# Varying a nanobody against a Telluribacter DUF3471 protein

The nanobody in this study covered a patch of loops and neighbouring strands on a DUF3471 domain-containing protein from Telluribacter, a surface that mixed aromatic, aliphatic and polar side chains.

Target sequence: MKKLTLLLLLIWSAAQSQSVTTNNNSAPHKVEDYAGTYQFKDNEYLTNFVVKVTDGALYGEADGNGANKLLPQDQPDVFKSTSQYGSIITFRRDPTSKKVTGLVLRIMDTDMVAERKE

Starting nanobody: QVQLQESGGGLVQAGDSLRLSCAASGRTTSSYSMGWFRQAPGKEREFVAGIDRLFGMTHYADFVKGRFTISRDNVKNTVYLQMNSLKPEDTAVYYCAARKGALFDANADKYDYWGQGTQVTVSS

The two are predicted to dock like this:
């Protein structure tokens, strides 16, 4: 049985008061899960997206254009950039390992897919 | 590698309009994010308007307040700055600039290619 140690901070008190509400989808995700370099595939505009953690917050930087804070959204793994593009970043996870493997960067009506470098 | 030449500056009265042109040679403007900057005497160069390479999205400095419009004509390989409702505080040398990055950037240090500038003078 996997330990749910990460779930103990804020969710511990909520999980203790709710007899049926424990699963990985309600667990807080560690911001470190997202850090890394992501490479866009078959994209004439962008080459990479670098995600870093600074003071517990996520920052994303496309092609060296300056880092922008990534604000958590209601859906897990979804963030809104503070950039003037207002991009939405949706991180992708392997369904078995739950590791972050890539992201989709949405600007306006265009989705740009990036894979974690490896 | 791209060469930029501004034109269309001059002396005008407050309330008048001017259209600046930035003709490019060597490379097409569609290969760059393009910007207009200005520099008044004794002041730092400041961003005015930009059109990015990503989707041709336009960006404006807050002081523009809808008075200026940047556009790109790929057939003529030229970027324009339409300036309406000009004010004396718009008096400056206006520069056209280009950068390879696909995204907009207001920081002049991020631009690799610059024109020589065109003077705009707005009298009260």
């Amino acid at each position: 049985m996997k330990k749910l140690t990460l779930l103990l901070l804020l969710i511990w008190s909520a999980a203790q008061s709710q007899s049926v509400t424990t699963n990985n989808n309600s667990a807080p995700h560690k911001v470190e899960d997202y850090a890394g370099t992501y490479q866009f595939k078959d994209n004439e505009y962008l080459t990479n997206f670098v995600v870093k953690v600074t003071d517990g917050a996520l920052y994303g930087e496309a092609d060296g254009n300056g880092a922008n804070k990534l604000l958590p959204q209601d859906q897990p793994d979804v963030f809104k950039s503070t950039s003037q593009y207002g991009s939405i970043i949706t991180f992708r996870r392997d369904p078995t390992s739950k590791k972050v493997t890539g992201l989709v960067l949405r600007i306006m009506d265009t989705d740009m897919v990036a894979e974690r470098k490896e | 590698q791209v060469q930029l030449q501004e034109s269309g500056g001059g002396l005008v009265q407050a309330g008048d309009s001017l259209r600046l042109s930035c003709a490019a040679s060597g490379r097409t403007t569609s290969s760059y994010s393009m910007g207009w900057f200005r520099q008044a005497p004794g002041k730092e160069r400041e961003f005015v308007a930009g059109i990015d390479r990503l989707f041709g999205m336009t960006h404006y400095a807050d002081f523009v307040k809808g008075r200026f419009t940047i556009s790109r004509d790929n057939v003529k390989n030229t970027v324009y700055l339409q300036m309406n409702s000009l004010k004396p505080e718009d008096t400056a040398v206006y520069y056209c600039a280009a950068r390879k990055g696909a995204l907009f950037d207001a920081n002049a240090d991020k631009y690799d290619y610059w024109g020589q500038g065109t003077q705009v003078t707005v009298s009260s």

Numbering runs sequentially along each chain and follows no antibody scheme. At the outset, the binder's CDR2 and CDR3 loops lay over target Y45, L46, Y85, I107 and M108, and also reached the polar E44, N65, Q84 and T110. All structures and outcomes were computed, and none was checked by experiment.

Each variant was built from the best design so far, the incumbent, and compared with it.

## CDR3 and the target's tyrosines

Due to F104N, the predicted interaction was undermined. Binder F104 had rested against target Q84 and Y85, with a hydrogen bond from its backbone to Y85, whereas the variant had no reliable pose. Asparagine has the same backbone groups, so the likelier cause was trading a large nonpolar side chain for a small polar one.

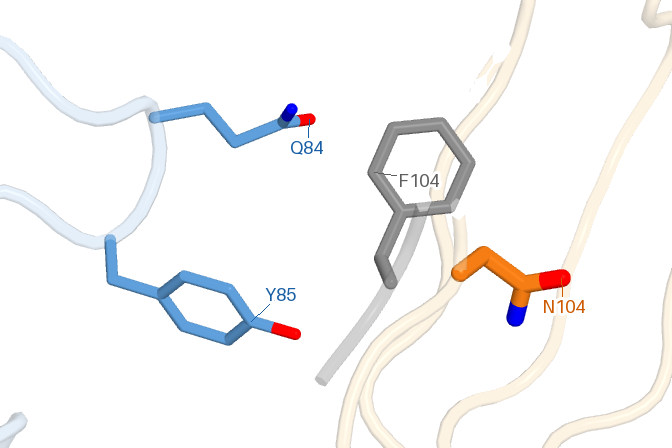
F104N is laid onto the earlier pose beside target Q84 and Y85, with the old side chain gray, the new one orange and target residues blue. These views use one predicted model apiece and draw its polar contacts as dashes; the text counts only contacts that most of the models share.

Once A102G was in place, the binder was predicted to hold the target more loosely. Binder A102 had touched target Y45, and without its methyl group the complex could not be modelled with confidence. Glycine may have both removed that contact and made CDR3 too flexible.

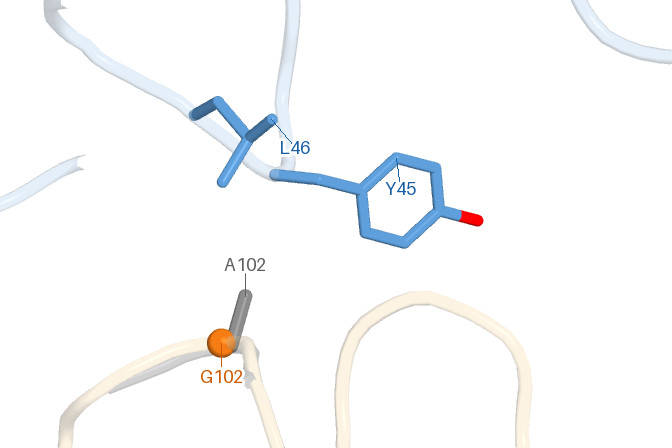
A102G is overlaid on the earlier pose near target Y45 and L46.

## CDR1, CDR2 and the loop around target N65

The modelled grip of the variant with S33T and G56N neither tightened nor loosened. Neither binder position, in CDR1 and CDR2 respectively, made steady contact with the target before or after. The starting design remained the incumbent.

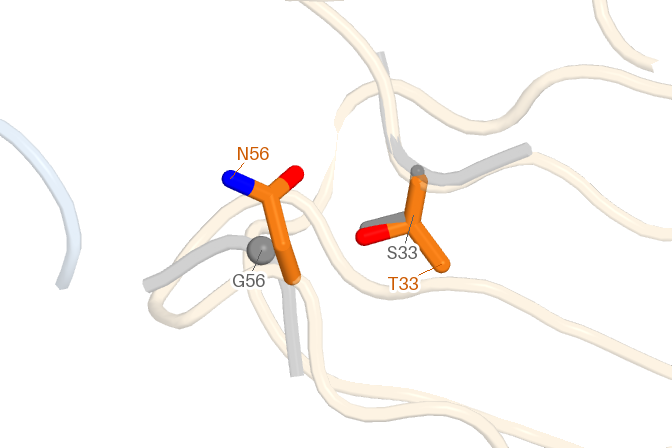
S33T and G56N are shown, with no target residue near enough to draw.

Due to R99M and A106D together, the predicted interaction was reinforced. Binder R99 gave up its hydrogen bond to target N65, and neither new residue made steady contact. However, binder D105 now bonded to N65, and binder K110 to the backbone of target G64. The benefit may have come from CDR3 settling differently, though neither mutation could be credited alone. This variant became the incumbent.

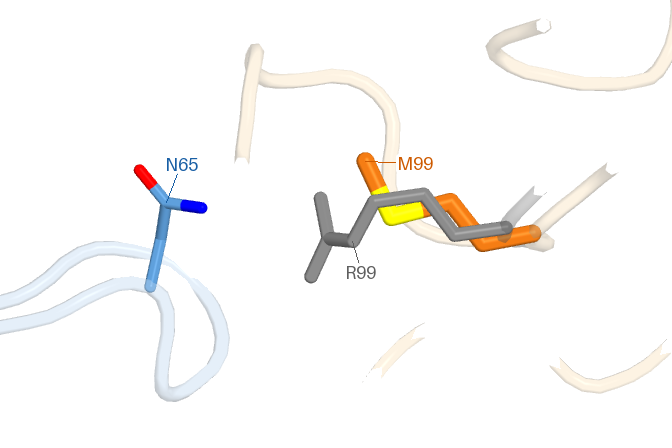
R99M is shown beside target N65.

Once L54M, G56S, M57V and D106S were introduced, the binder was expected to bind about as before. Binder M54 extended that position's reach from target Y45 to L46 and M112, while V57 kept target M108 but lost Y85. Binder L103, F104 and D105 all lost contact with target N65. Gains and losses plausibly cancelled, and the incumbent stayed.

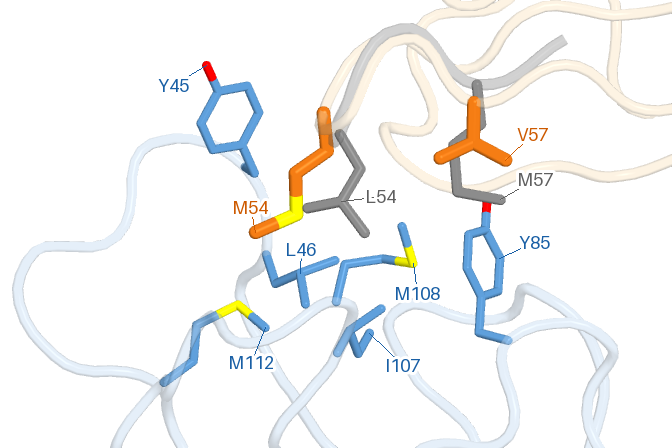
L54M and M57V appear among target Y45, L46, Y85, M108 and M112.

## CDR2 and CDR3 around target Y45 and Y85

The predicted grip of the R53V variant loosened sharply. Binder R53 had hydrogen-bonded to the backbone of target E44 and leaned on Y45. Valine is short and has no side-chain hydrogen-bond donor, which may explain why no dependable pose emerged.

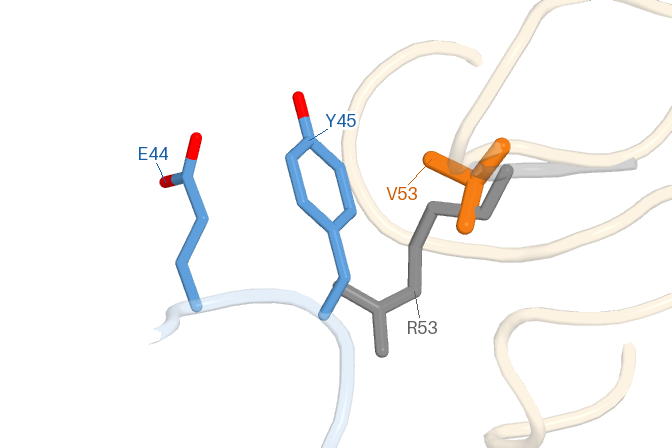
R53V is laid onto the earlier pose beside target E44 and Y45.

Due to F104L, the computed interaction was weakened, and the binder's placement became uncertain. In the incumbent, F104 lay against target Q84 and Y85 while its backbone bonded to N65 and Y85. Leucine kept the hydrophobic character, but in this background it apparently could not stand in for the flat ring.

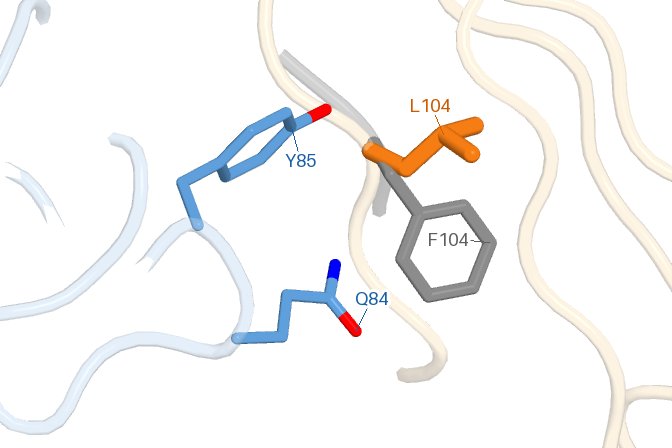
F104L is shown with target Q84 and Y85.

Once L54F and A102G were combined, the binder was predicted to bind far more loosely, with no trustworthy pose. Both original residues had contacted target Y45. A102G had already hurt the starting design, and a rigid phenylalanine may have added crowding, although L54F was never tested alone.

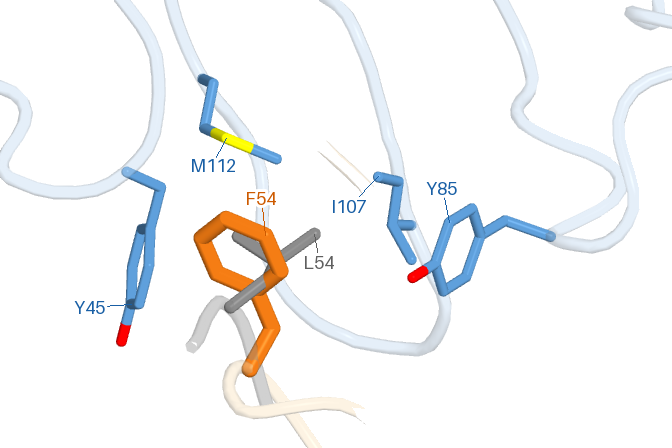
L54F is shown among target Y45, Y85, I107 and M112.

The computed grip of the variant pairing L54M with F104L was essentially unchanged. Binder M54 kept target Y45 and added M112, while L104 retained only the backbone bond to target Y85. Binder L103 gained target I107, but it and D105 lost N65. Since F104L alone had hurt this same incumbent, L54M appeared to compensate, perhaps through methionine's longer, flexible reach. The pair was not retained.

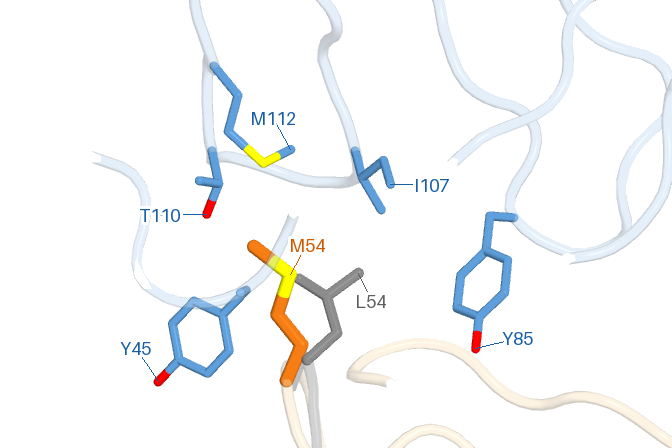
L54M is shown near target Y45, Y85, I107, T110 and M112.

Due to R53E, L103F, F104L and D105T, the predicted interaction was severely undermined. The replaced residues had together engaged target E44, Y45, L46, N65, Q84 and Y85, and no reliable pose survived. Putting a negative charge near target E44 was one plausible cause, but the four mutations could not be separated.

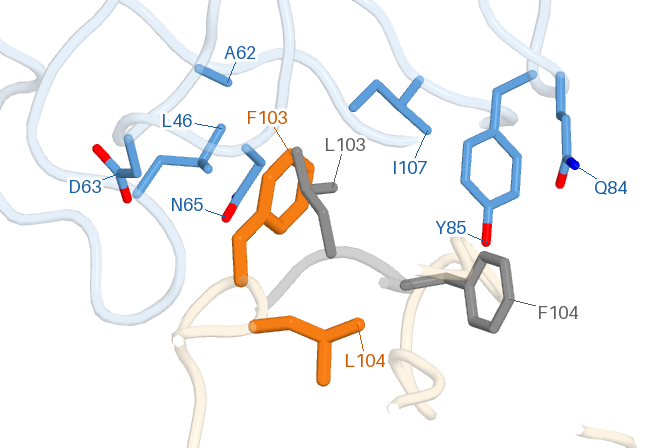
L103F and F104L appear with target L46, N65, Q84, Y85 and I107.

Once L54M, M57S, F104L and D105P were made, the binder was predicted to bind more tightly. Binder M54 again spanned target Y45 and M112, while the small S57 left Y85 and only grazed M108. L104 lost the ring's packing but bonded through its backbone to target Q84 and Y85. At target N65, binder P105 replaced a hydrogen bond with packing, and L103 replaced packing with a backbone hydrogen bond.

Because L54M with F104L had been neutral, the gain pointed to M57S, D105P or both. Proline restricts the backbone and may have steadied CDR3. All four mutations entered the incumbent.

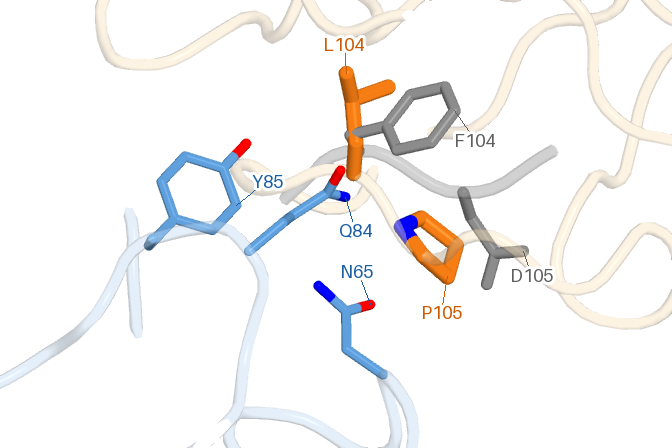
F104L and D105P are shown beside target N65, Q84 and Y85.

## The surface around target Y85 and I107

The modelled grip of the D52E variant slackened greatly. Binder D52 had both hydrogen-bonded to target Y85 and nestled against it, but the variant could not be placed with confidence. Glutamate keeps the charge and adds one methylene group, which suggested that this contact depended on exact length.

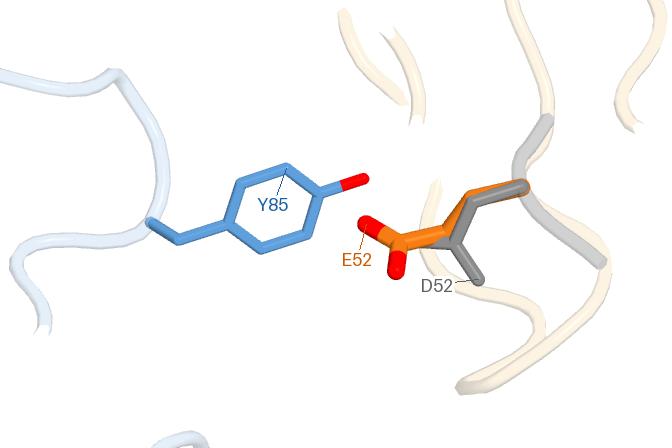
D52E is overlaid on the earlier pose next to target Y85.

Due to L103E, the computed interaction was badly weakened, leaving no credible pose. Binder L103 had sat among target L46, Y85 and I107, with its backbone bonded to N65. Burying a carboxylate among those largely nonpolar side chains would strip away its water with little in return, a likely reason for the loss.

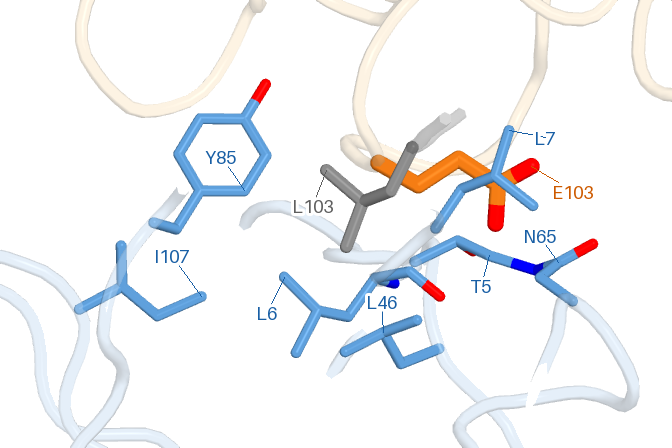
L103E is shown with target residues including L46, N65, Y85 and I107.

Once F55P and H59T were in place, the binder was expected to bind much more weakly, and its pose was unresolved. Binder F55 had covered target I107 and M108, while H59 had hydrogen-bonded to Q84 and touched both Q84 and Y85. Losing either aromatic ring, or distorting CDR2 with proline, could have been responsible.

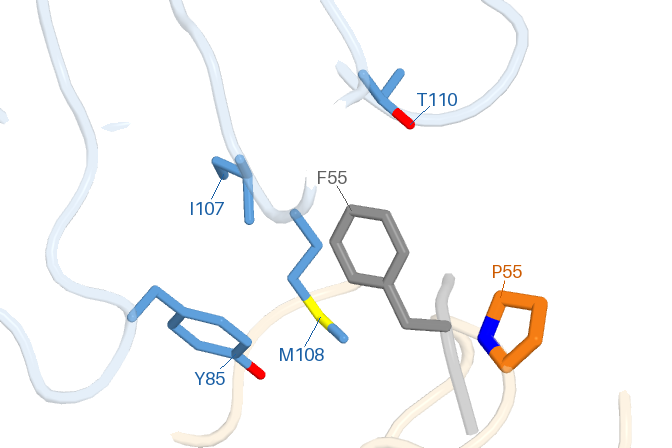
F55P is laid onto the earlier pose near target Y85, I107, M108 and T110.

## CDR3 along target D63 to N68

The predicted grip of the M99Y variant tightened markedly. Binder M99 had only brushed target N65, whereas tyrosine both lay against it and hydrogen-bonded to it. Binder D106 also gained a backbone-to-backbone bond with N65 and contact with target G66, although L103 lost its backbone bond to N65. A ring tipped with a hydroxyl seemed well suited to this polar loop. M99Y, here tested alone, joined the incumbent.

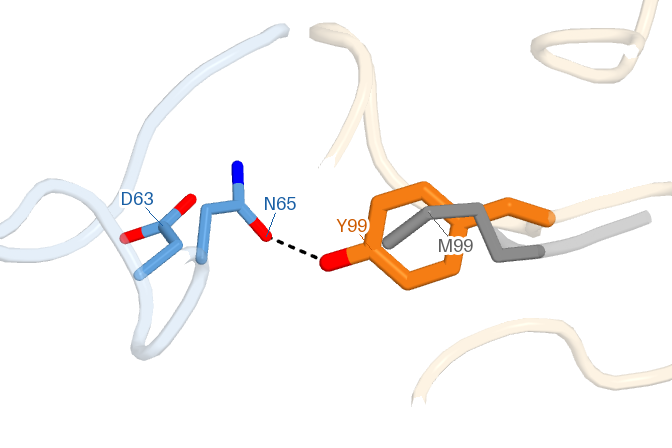
M99Y is shown beside target D63 and N65.

Due to L103F and D106K, the modelled interaction was strongly undermined. Binder F103 added target Y45, I107 and M112 to its neighbours, K106 traded target G66 for a hydrogen bond to N68, and K110 made new contacts with target D63 and G64. Meanwhile, binder M54 lost target M112, F55 lost T110, and H59 lost its bond to Q84. The larger ring may have displaced CDR2, though the charge reversal could also have mattered. New contacts were no guarantee of a better interface.

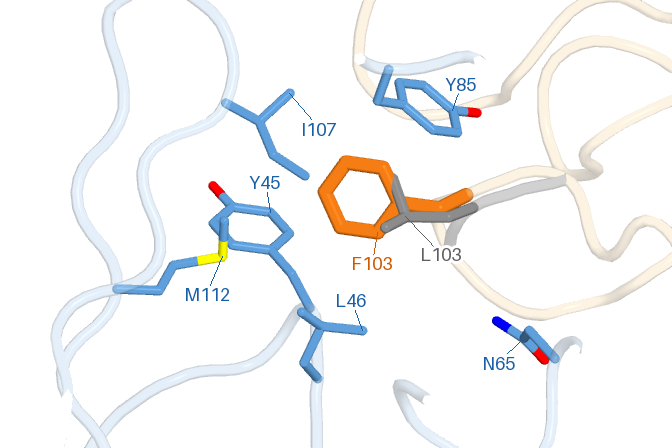
L103F is shown among target Y45, L46, Y85, I107 and M112.

Once S57R and D106N were introduced, the binder was predicted to hold on far more loosely. Binder R57 pressed against target M108, N106 kept the backbone bond to target N65 but lost G66, and K110 gained a bond to the backbone of target D63. These modest shifts did not explain so large a drop. Like the previous variant, this one removed D106 and added positive charge, so electrostatics may have contributed, although D106S had been tolerated in an earlier combination.

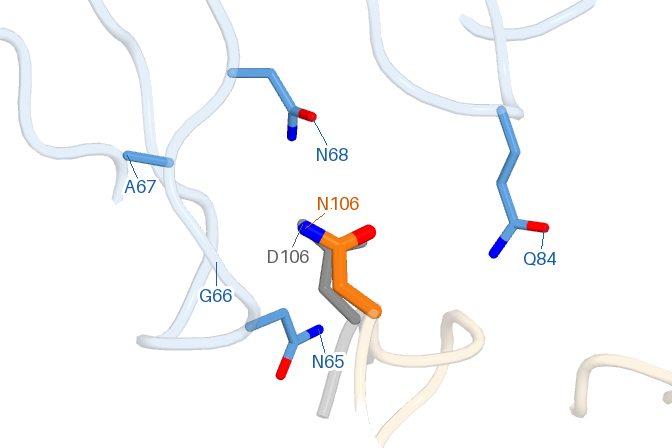
D106N is shown near target N65, G66, A67, N68 and Q84.

## The whole interface

The best design was the incumbent established by M99Y, predicted to bind far better than the start. Relative to the starting nanobody, it carried L54M, M57S, R99Y, F104L, D105P and A106D.

Final nanobody: QVQLQESGGGLVQAGDSLRLSCAASGRTTSSYSMGWFRQAPGKEREFVAGIDRMFGSTHYADFVKGRFTISRDNVKNTVYLQMNSLKPEDTAVYYCAAYKGALLPDNADKYDYWGQGTQVTVSS

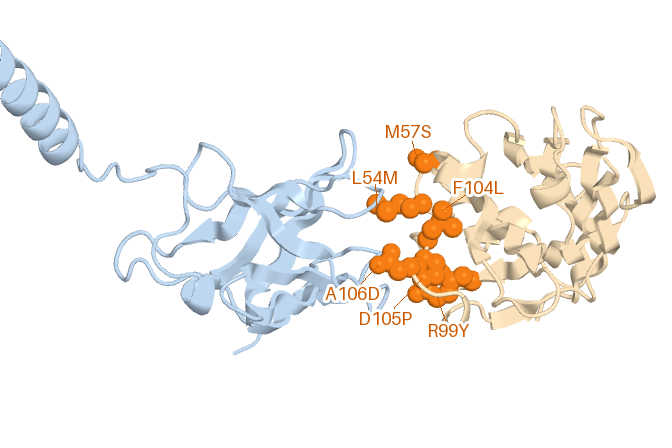
The final complex is shown with the target pale blue, the binder pale orange and side chains that differ from the start as orange spheres.

The predictions favored a binder that fitted nonpolar side chains closely to the target's hydrophobic patch: M54 and A102 at target Y45, F55 across I107, M108 and T110, and L103 against L46 and Y85. Hydrogen bonds accompanied this packing, from the short binder D52 and the backbone of residue 104 to target Y85, and from binder H59 to Q84. At the target's N65 loop, they favored tyrosine at binder position 99, the clearest single gain, with P105 and D106 alongside.

They disfavored lengthening D52, putting glycine at 102 or a negative charge at 103, and replacing R53 with valine, even though R53 was not among the final contacts. Position 104 did best with a hydrophobic residue, and leucine served only in designs that also had M54. Combinations that enlarged residue 54 or 103 to phenylalanine, removed F55 and H59, or exchanged D106 while adding positive charge were also ones to avoid.